Biochemist: The target is a condensation domain-containing protein from Kineosporiaceae.

Target sequence: MGSESLPLWSVTLTVAGEAVDVCEVRAALDRLLAQHPFLSSVRYSATRAELRYWDEARDVDDAAAMALRLWPEHRVSAGLPAWSVAGLEVVDRATVEHRAQATGRHRRGLSARRPRTLDLIGDIAPW

Starting binder: MSRNTLRMWVEYLEDSDDPDYPDGVFYAEYENENGSTFTFVLRLKNGEYKIEIKYESESGEESEFDFESILNLFLEFFEEFLDFLEEYRKR

Predicted structure:
């Protein structure tokens, strides 16, 4: 019997900290993207970065745990600033697709928790 | 059609919704398929903090949370948050 297919989760990880030269941030994010081609979008400023990617995981908890466990390792290997996790959102594919179809800002009460990011894949760009 | 959603969010240097704890807030919120939510809220004031744990049920159902998994995720995120807190206290 072959391997089982796992659900897809949209993961958004936000990191933040002391201001760093934006060019230095961009160079580190370019290295991160080269190391991890599954990143679907990256936005950044001098004080924060937002990383989005799809992950295959058994459930939402596994996807969240993987994001938290891998960030310190990826930060060091890519030479990113000593920023810390400031936010994490994990959303199943059906919800992501529903939000994209609605295109509205009507969000369930959970969005009042100040999600920083929008739902669609984008290019690397300043915040 | 409810789906599992997890949000964890830190507002330590921008806004606070509690004037007694103006220095920041950390949220961890888990929503199960029935719309019930479990929320951990950590609020900051001058190097002190308080922890609130909130449970809200849309249907009165009680046992649908995987509390062990939520606790484990909280402990990992809390470790990252403690690094923020230590840096903040040095200011």
């Amino acid at each position: 019997m072959g391997s089982e297919s796992l659900p897809l989760w949209s993961v958004t990880l936000t990191v933040a900290g002391e201001a760093v030269d934006v060019c230095e941030v961009r160079a580190a994010l370019d290295r991160l993207l080269a190391q991890h081609p599954f990143l679907s979008s990256v936005r950044y400023s001098a004080t924060r970065a937002e990383l989005r990617y799809w992950d295959e995981a058994r459930d939402v908890d596994d996807a969240a745990a993987m994001a938290l466990r891998l960030w310190p390792e990826h930060r060091v290997s890519a030479g990113l600033p000593a920023w810390s996790v400031a936010g994490l959102e994990v959303v199943d594919r059906a919800t992501v697709e529903h939000r994209a179809q609605a295109t509205g800002r009507h969000r369930r009460g959970l969005s009042a928790r100040r999600p920083r990011t929008l739902d669609l894949i984008g290019d690397i760009a300043p915040w | 059609m409810s789906r599992n959603t997890l949000r964890m969010w830190v507002e330590y240097l921008e806004d606070s919704d509690d004037p007694d704890y103006p220095d920041g807030v950390f949220y961890a919120e888990y929503e199960n398929e029935n719309g019930s939510t479990f929320t951990f809220v950590l609020r900051l004031k001058n190097g002190e903090y308080k922890i609130e744990i909130k449970y809200e049920s849309e249907s009165g159902e009680e046992s649908e949370f995987d509390f062990e998994s939520i606790l484990n995720l909280f402990l990992e995120f809390f470790e990252e948050f403690l690094d923020f807190l230590e840096e903040y206290r040095k200011r």

Structural biologist: All structures and binding outcomes here are computed predictions, not experimental measurements.

Biochemist: The first candidate is D15→I, in a binder loop. The starting design has no reliable placement on the target, so D15 has no known partner. Is this predicted to mature affinity?

Structural biologist: No, predicted affinity erodes. The placement stays uncertain, so contacts cannot explain why. The starting design remains our reference.

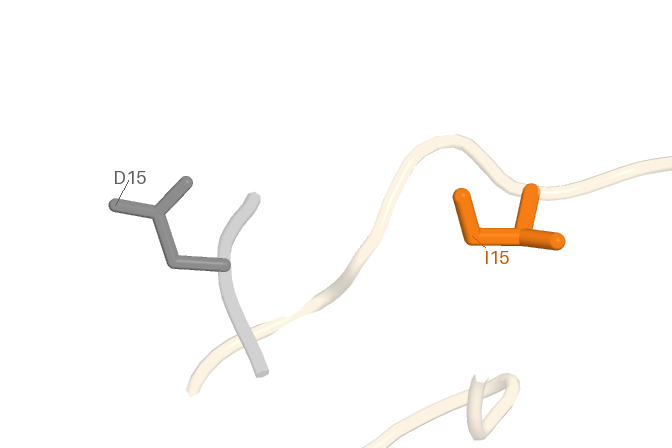
The D15→I site, with no target residue nearby; close-ups show old side chains gray, new ones orange and target residues blue. Only one of the repeated predictions is pictured each time, with dashes for its possible hydrogen bonds; the text goes by what most predictions agree on, which may be fewer bonds.

Biochemist: D66→N removes a charge from another loop residue with no known partner. What is the predicted consequence?

Structural biologist: Essentially unaltered binding. The binder still has no convincing position, and the reference stands.

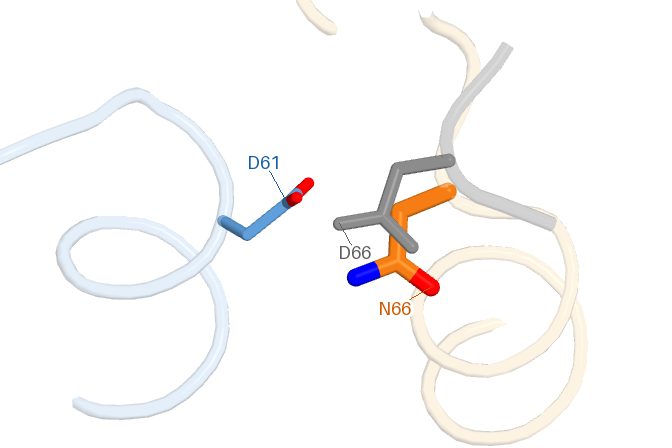
D66→N with target D61.

Biochemist: F84→Y adds a hydroxyl on the binder's helix, again with no contacts to go on. Is stronger binding expected?

Structural biologist: Yes, stronger binding is predicted, and this becomes the reference. Y84 makes no consistent contact with the target, so the gain has no clear structural explanation.

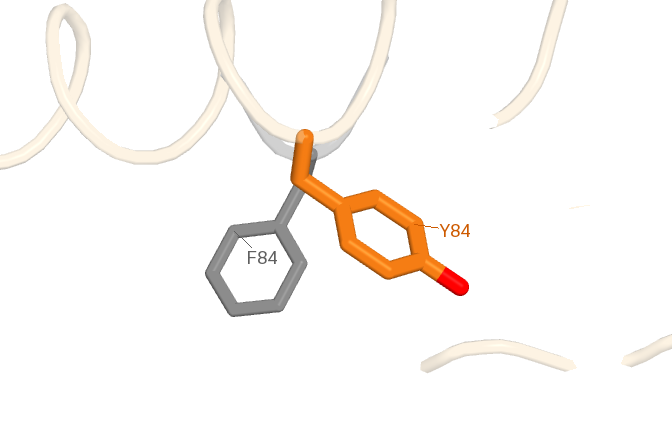
The F84→Y site, with no target residue nearby.

Biochemist: Next is N4→R/E80→Q. N4, on the binder's first strand, hydrogen-bonds through its backbone to target D92; helical E80 has no regular partner. Would this count as affinity maturation?

Structural biologist: Yes, predicted affinity rises greatly, and both changes are kept. The binder repositions, with R4 pairing backbone to backbone with target D92 and Q80 hydrogen-bonding to target S84 and the backbone of L68. Binder R7 now meets target E89 and binder M8 meets target L68 and L88, while binder W9 leaves target T14 and G87. Less negative charge may suit these acidic surroundings, but neither change can be credited alone.

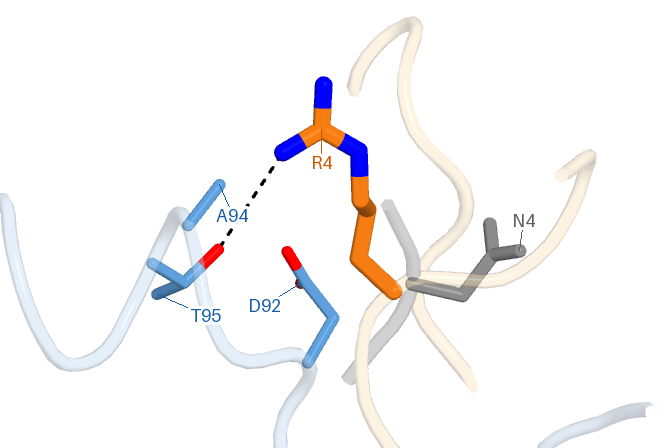
N4→R with target D92, A94 and T95.

Biochemist: R3→M alters a binder loop residue with no lasting target contact. How would you summarise the prediction?

Structural biologist: Greatly reduced binding, so we keep R3. M3 finds no partner, and the binder shifts, bringing its R7 near the like-charged target R114. Binder F77 loses target A86, and binder Y84 loses target G17 and E18. Perhaps the arginine's charge helps orient the binder.

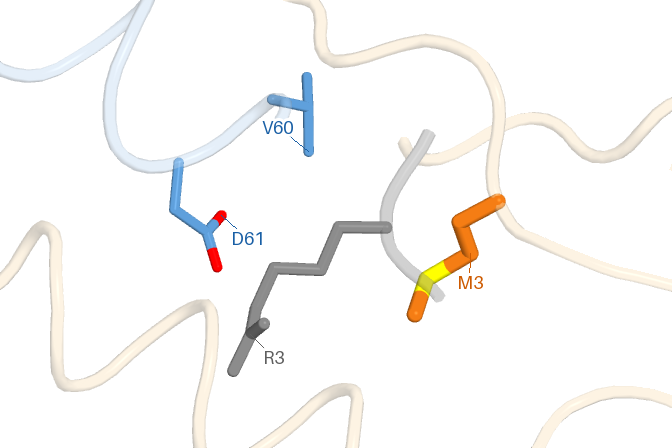
R3→M with target V60 and D61.

Biochemist: What about Y88→R? This helical tyrosine rests against target E18. Should it bind more strongly than the reference?

Structural biologist: Yes, much stronger binding is predicted, making this the new reference. R88 still lies against E18, where a positive charge plausibly suits the carboxylate, although no salt bridge appears between them. Binder S69 gains a hydrogen bond to target D61, and binder Q80 settles against target L68 as binder M8 leaves it.

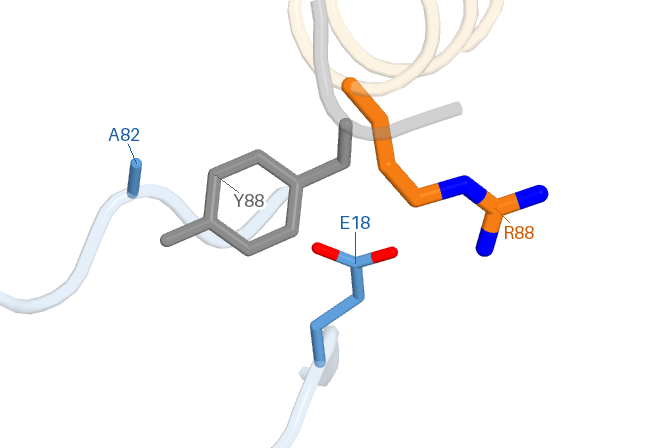
Y88→R with target E18 and A82.

Biochemist: Now T5→V/F77→M. Strand residue T5 touches target V91, and helical F77 covers target L68, V85 and A86. Does modelled affinity mature?

Structural biologist: No, it erodes sharply, and neither change is kept. V5 retains V91, but M77 loses A86. Binder R3 gains a salt bridge to target D61, yet binder S69 loses its bond there and binder R4 loses a hydrogen bond to target D92. This pair alone cannot show which change is responsible.

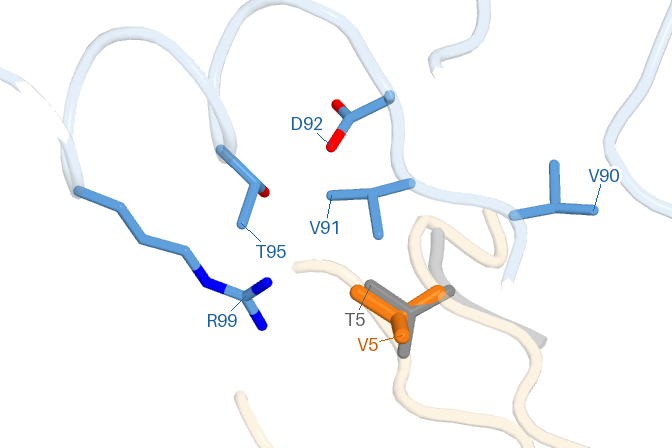
T5→V with target V90, V91, D92, T95 and R99.

Biochemist: L6→I/F77→M combines that helix change with one at L6, whose backbone pairs with target V90. What follows for binding?

Structural biologist: Predicted binding is much reduced, so the reference holds. I6 keeps the pairing and reaches target V60, but M77 touches only target L68, and binder Y84 loses target G17 and E18. Suspicion falls on the methionine, common to this candidate and the previous one.

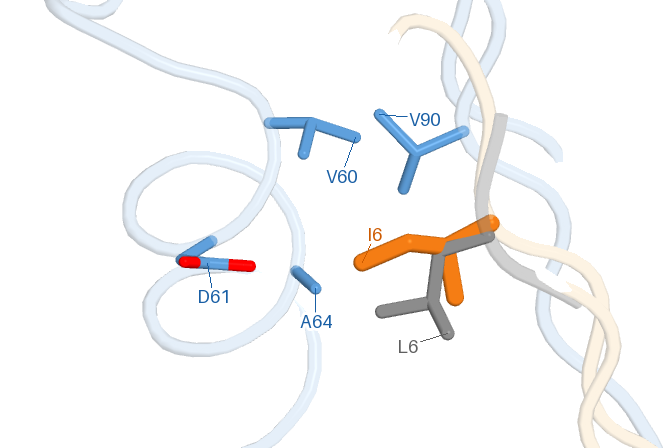
L6→I with target V60, D61, A64 and V90.

Biochemist: In F81→I/R91→Y, helical F81 lies against target S84, and the terminal R91 forms a salt bridge with target E18. Does stronger binding result?

Structural biologist: No, predicted binding weakens greatly, and both are dropped. I81 contacts target V85 instead, Y91 has no stable partner, and binder E76 and Q80 no longer lie against target L68. Either the lost charge pair or the lost ring at 81 could be responsible.

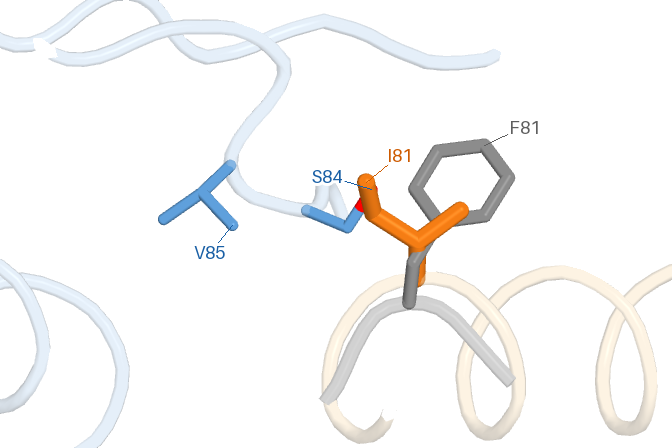
F81→I with target S84 and V85.

Biochemist: T5→V/L6→I changes the strand neighbours that meet target V91 and V90. Is that an affinity-maturing combination?

Structural biologist: No, computed affinity falls steeply, leaving the reference in place. Both contacts survive and I6 adds target V60, but binder Y30 loses V60, binder R4 loses target W9, and binder S69 loses target D61. The substitutions may subtly change how the strand sits.

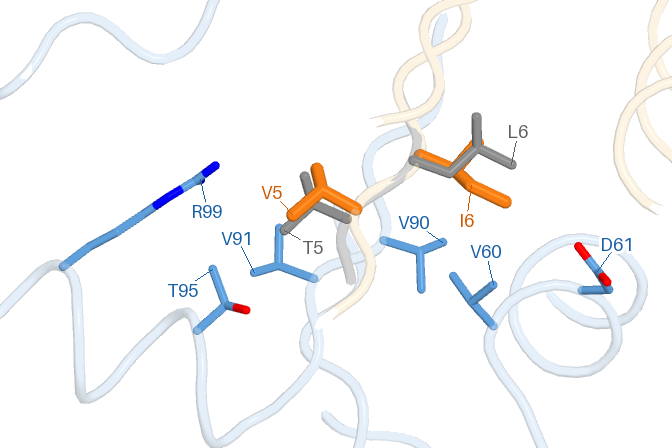
T5→V/L6→I with target V60, D61, V90, V91, T95 and R99.

Biochemist: Consider R3→S/V10→L. R3 only grazes target D92, T95 and H98; strand residue V10 both touches target A86 and pairs with its backbone. What is the expected effect?

Structural biologist: Greatly reduced binding, so neither is retained. S3 just brushes target W9 and V60, while L10 keeps the backbone bond but loses the snug contact with A86. Binder R4 also loses a hydrogen bond to target D92. Either change could contribute.

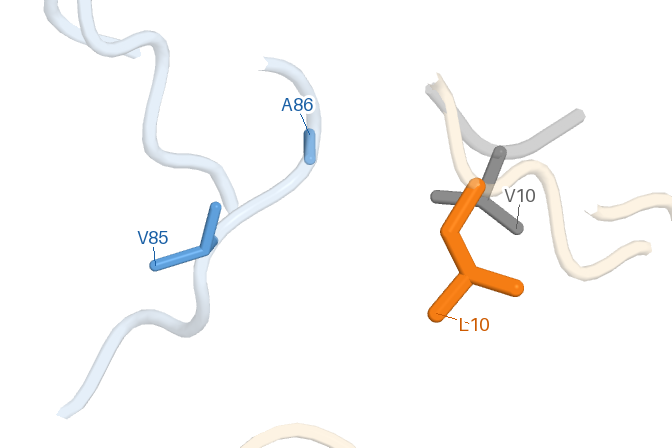
V10→L with target V85 and A86.

Biochemist: And F77→M alone, replacing the ring over target L68, V85 and A86? Is it predicted to bind more tightly?

Structural biologist: No, binding weakens greatly, and F77 stays. M77 misses A86, and binder E76 loses its salt bridge to target R69. A broad, rigid ring probably spans this hydrophobic patch better than a flexible chain. This change could by itself account for the losses in both earlier pairs containing it.

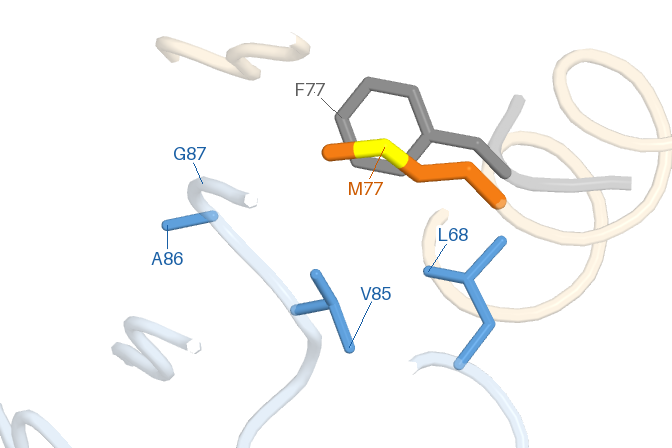
F77→M with target L68, V85, A86 and G87.

Biochemist: F77→D/F81→L replaces that ring and the one against target S84. Would affinity mature?

Structural biologist: No, predicted affinity erodes severely, and the candidate is set aside. The binder no longer has a reliable position at all. A carboxylate on a hydrophobic patch is likely costly, though L81 may contribute too.

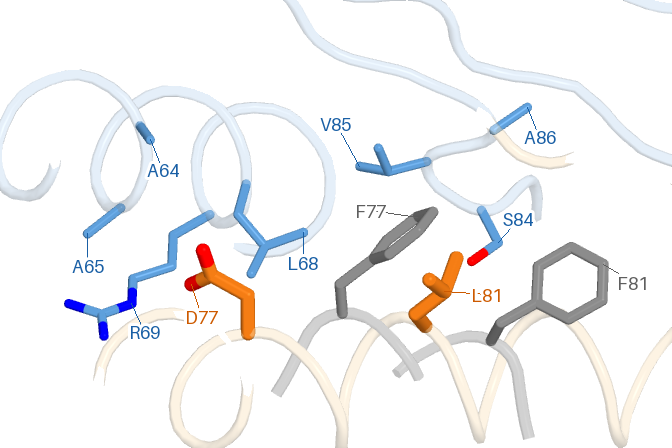
F77→D/F81→L, overlaid on the reference pose, with target L68, S84, V85 and A86.

Biochemist: Now L6→I alone, at the residue paired with target V90. How does the prediction come out?

Structural biologist: Binding is about unaltered, so L6 stays. I6 preserves the backbone bond and adds target V60 without evident benefit. That points to T5→V as the problem in T5→V/L6→I, although the two might only conflict in combination.

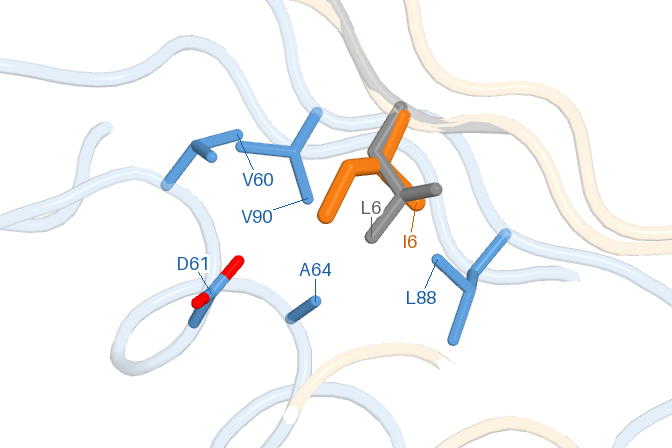
L6→I with target V60, D61, A64, L88 and V90.

Biochemist: Does V10→L by itself, opposite target A86, bring stronger binding?

Structural biologist: No, much weaker binding is predicted, and V10 remains. L10 again holds the backbone bond without nestling against A86; binder S69 loses target D61, and binder Q80 no longer lies against target L68. Compact, beta-branched valine probably suits this strand position better.

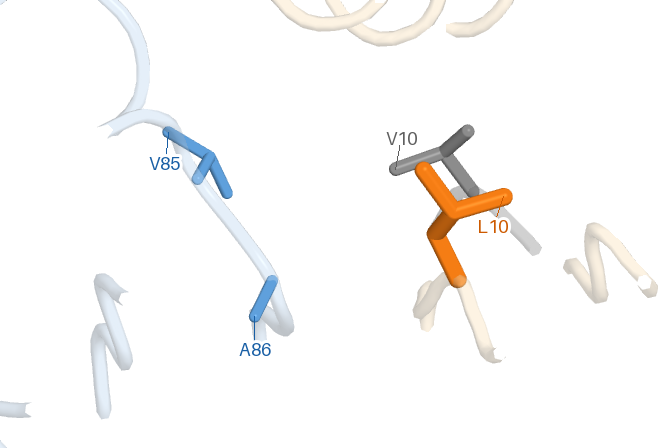
V10→L with target V85 and A86.

Biochemist: R88→H alters the helix residue lying against target E18. Is this expected to mature affinity?

Structural biologist: No, it erodes affinity heavily, so R88 stays. H88 loses E18 and only skims target A82. Histidine is shorter and mostly neutral; since tyrosine also fares worse, length combined with positive charge seems to matter.

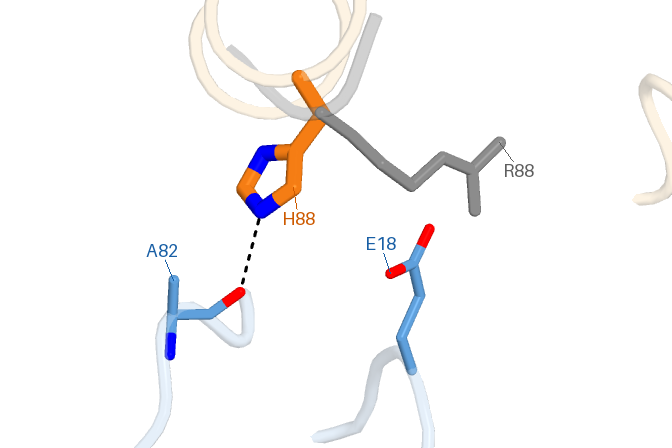
R88→H with target E18 and A82.

Biochemist: Take E76→S. This helical glutamate touches target L68 and forms a salt bridge with target R69. What happens to modelled binding?

Structural biologist: It is greatly reduced, and the reference is unchanged. S76 keeps neither contact, presumably being too short and uncharged. Binder Y84 and R88 also lose interactions with target E18, suggesting that E76 helps seat the whole helix.

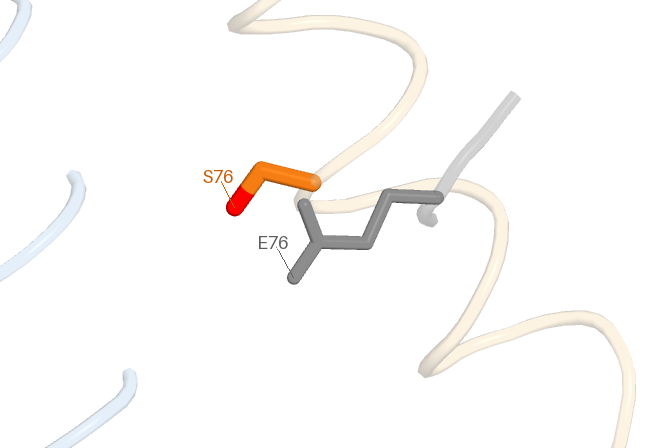
The E76→S site, with no target residue nearby.

Biochemist: Y55→P lies in the binder's fourth strand, with no persistent target contact. Does it bind more strongly?

Structural biologist: No, predicted binding roughly matches the reference, so Y55 stays. P55 also stays clear of the target. Proline often disrupts strands, so this says little about the binder's stability.

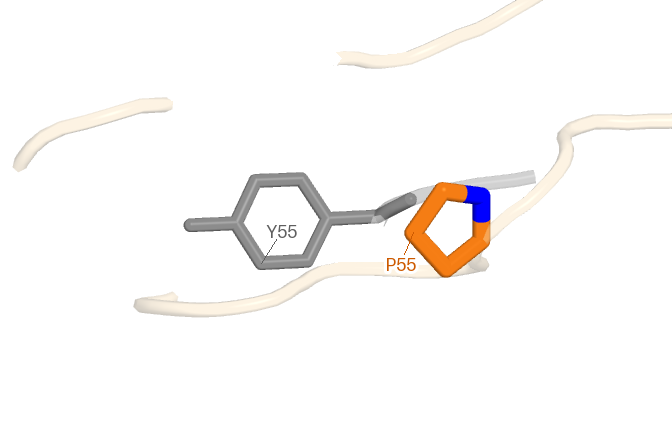
The Y55→P site, with no target residue nearby.

Biochemist: Which design is best overall?

Structural biologist: The one carrying N4→R/E80→Q/F84→Y/Y88→R. It is predicted to bind far better than the start, with a confidently modelled interface.

Final binder: MSRRTLRMWVEYLEDSDDPDYPDGVFYAEYENENGSTFTFVLRLKNGEYKIEIKYESESGEESEFDFESILNLFLEFFEQFLDYLEERRKR

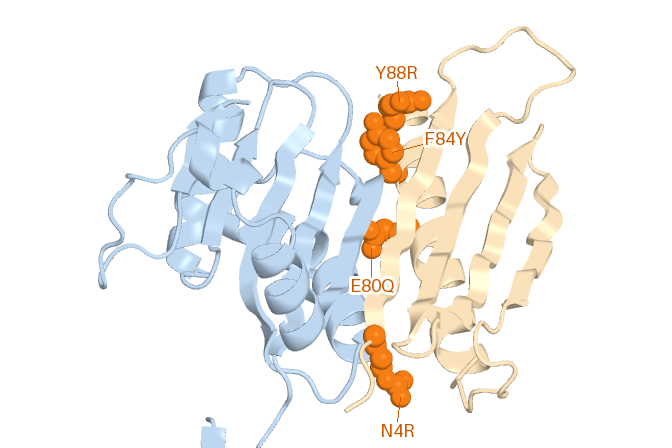
The final complex, with the target pale blue, the binder pale orange and changed side chains as orange spheres.

Biochemist: So what does this target want from a binder?

Structural biologist: The predictions favor a strand and a helix working together. Binder R4, L6, M8 and V10 pair their backbones with target D92, V90, L88 and A86, respectively. Position 10 prefers compact valine to leucine, position 6 accepts leucine or isoleucine, and threonine is the safer choice at 5.

On the helix, they favor aromatic F77 over target L68, V85 and A86, acidic E76 beside target R69, and long, positive R88 by target E18. Binder Q80 hydrogen-bonds to target L68's backbone, Y84 lies against target G17 and A82 through S84, and S69 bonds to target D61. Binder F81 against target S84 and R91 bridging to target E18 look worth keeping, though neither is tested alone.

They disfavor methionine at binder position 77, and probably aspartate too, along with giving up the charges at 76 or 88. Even peripheral R3 is best left in place.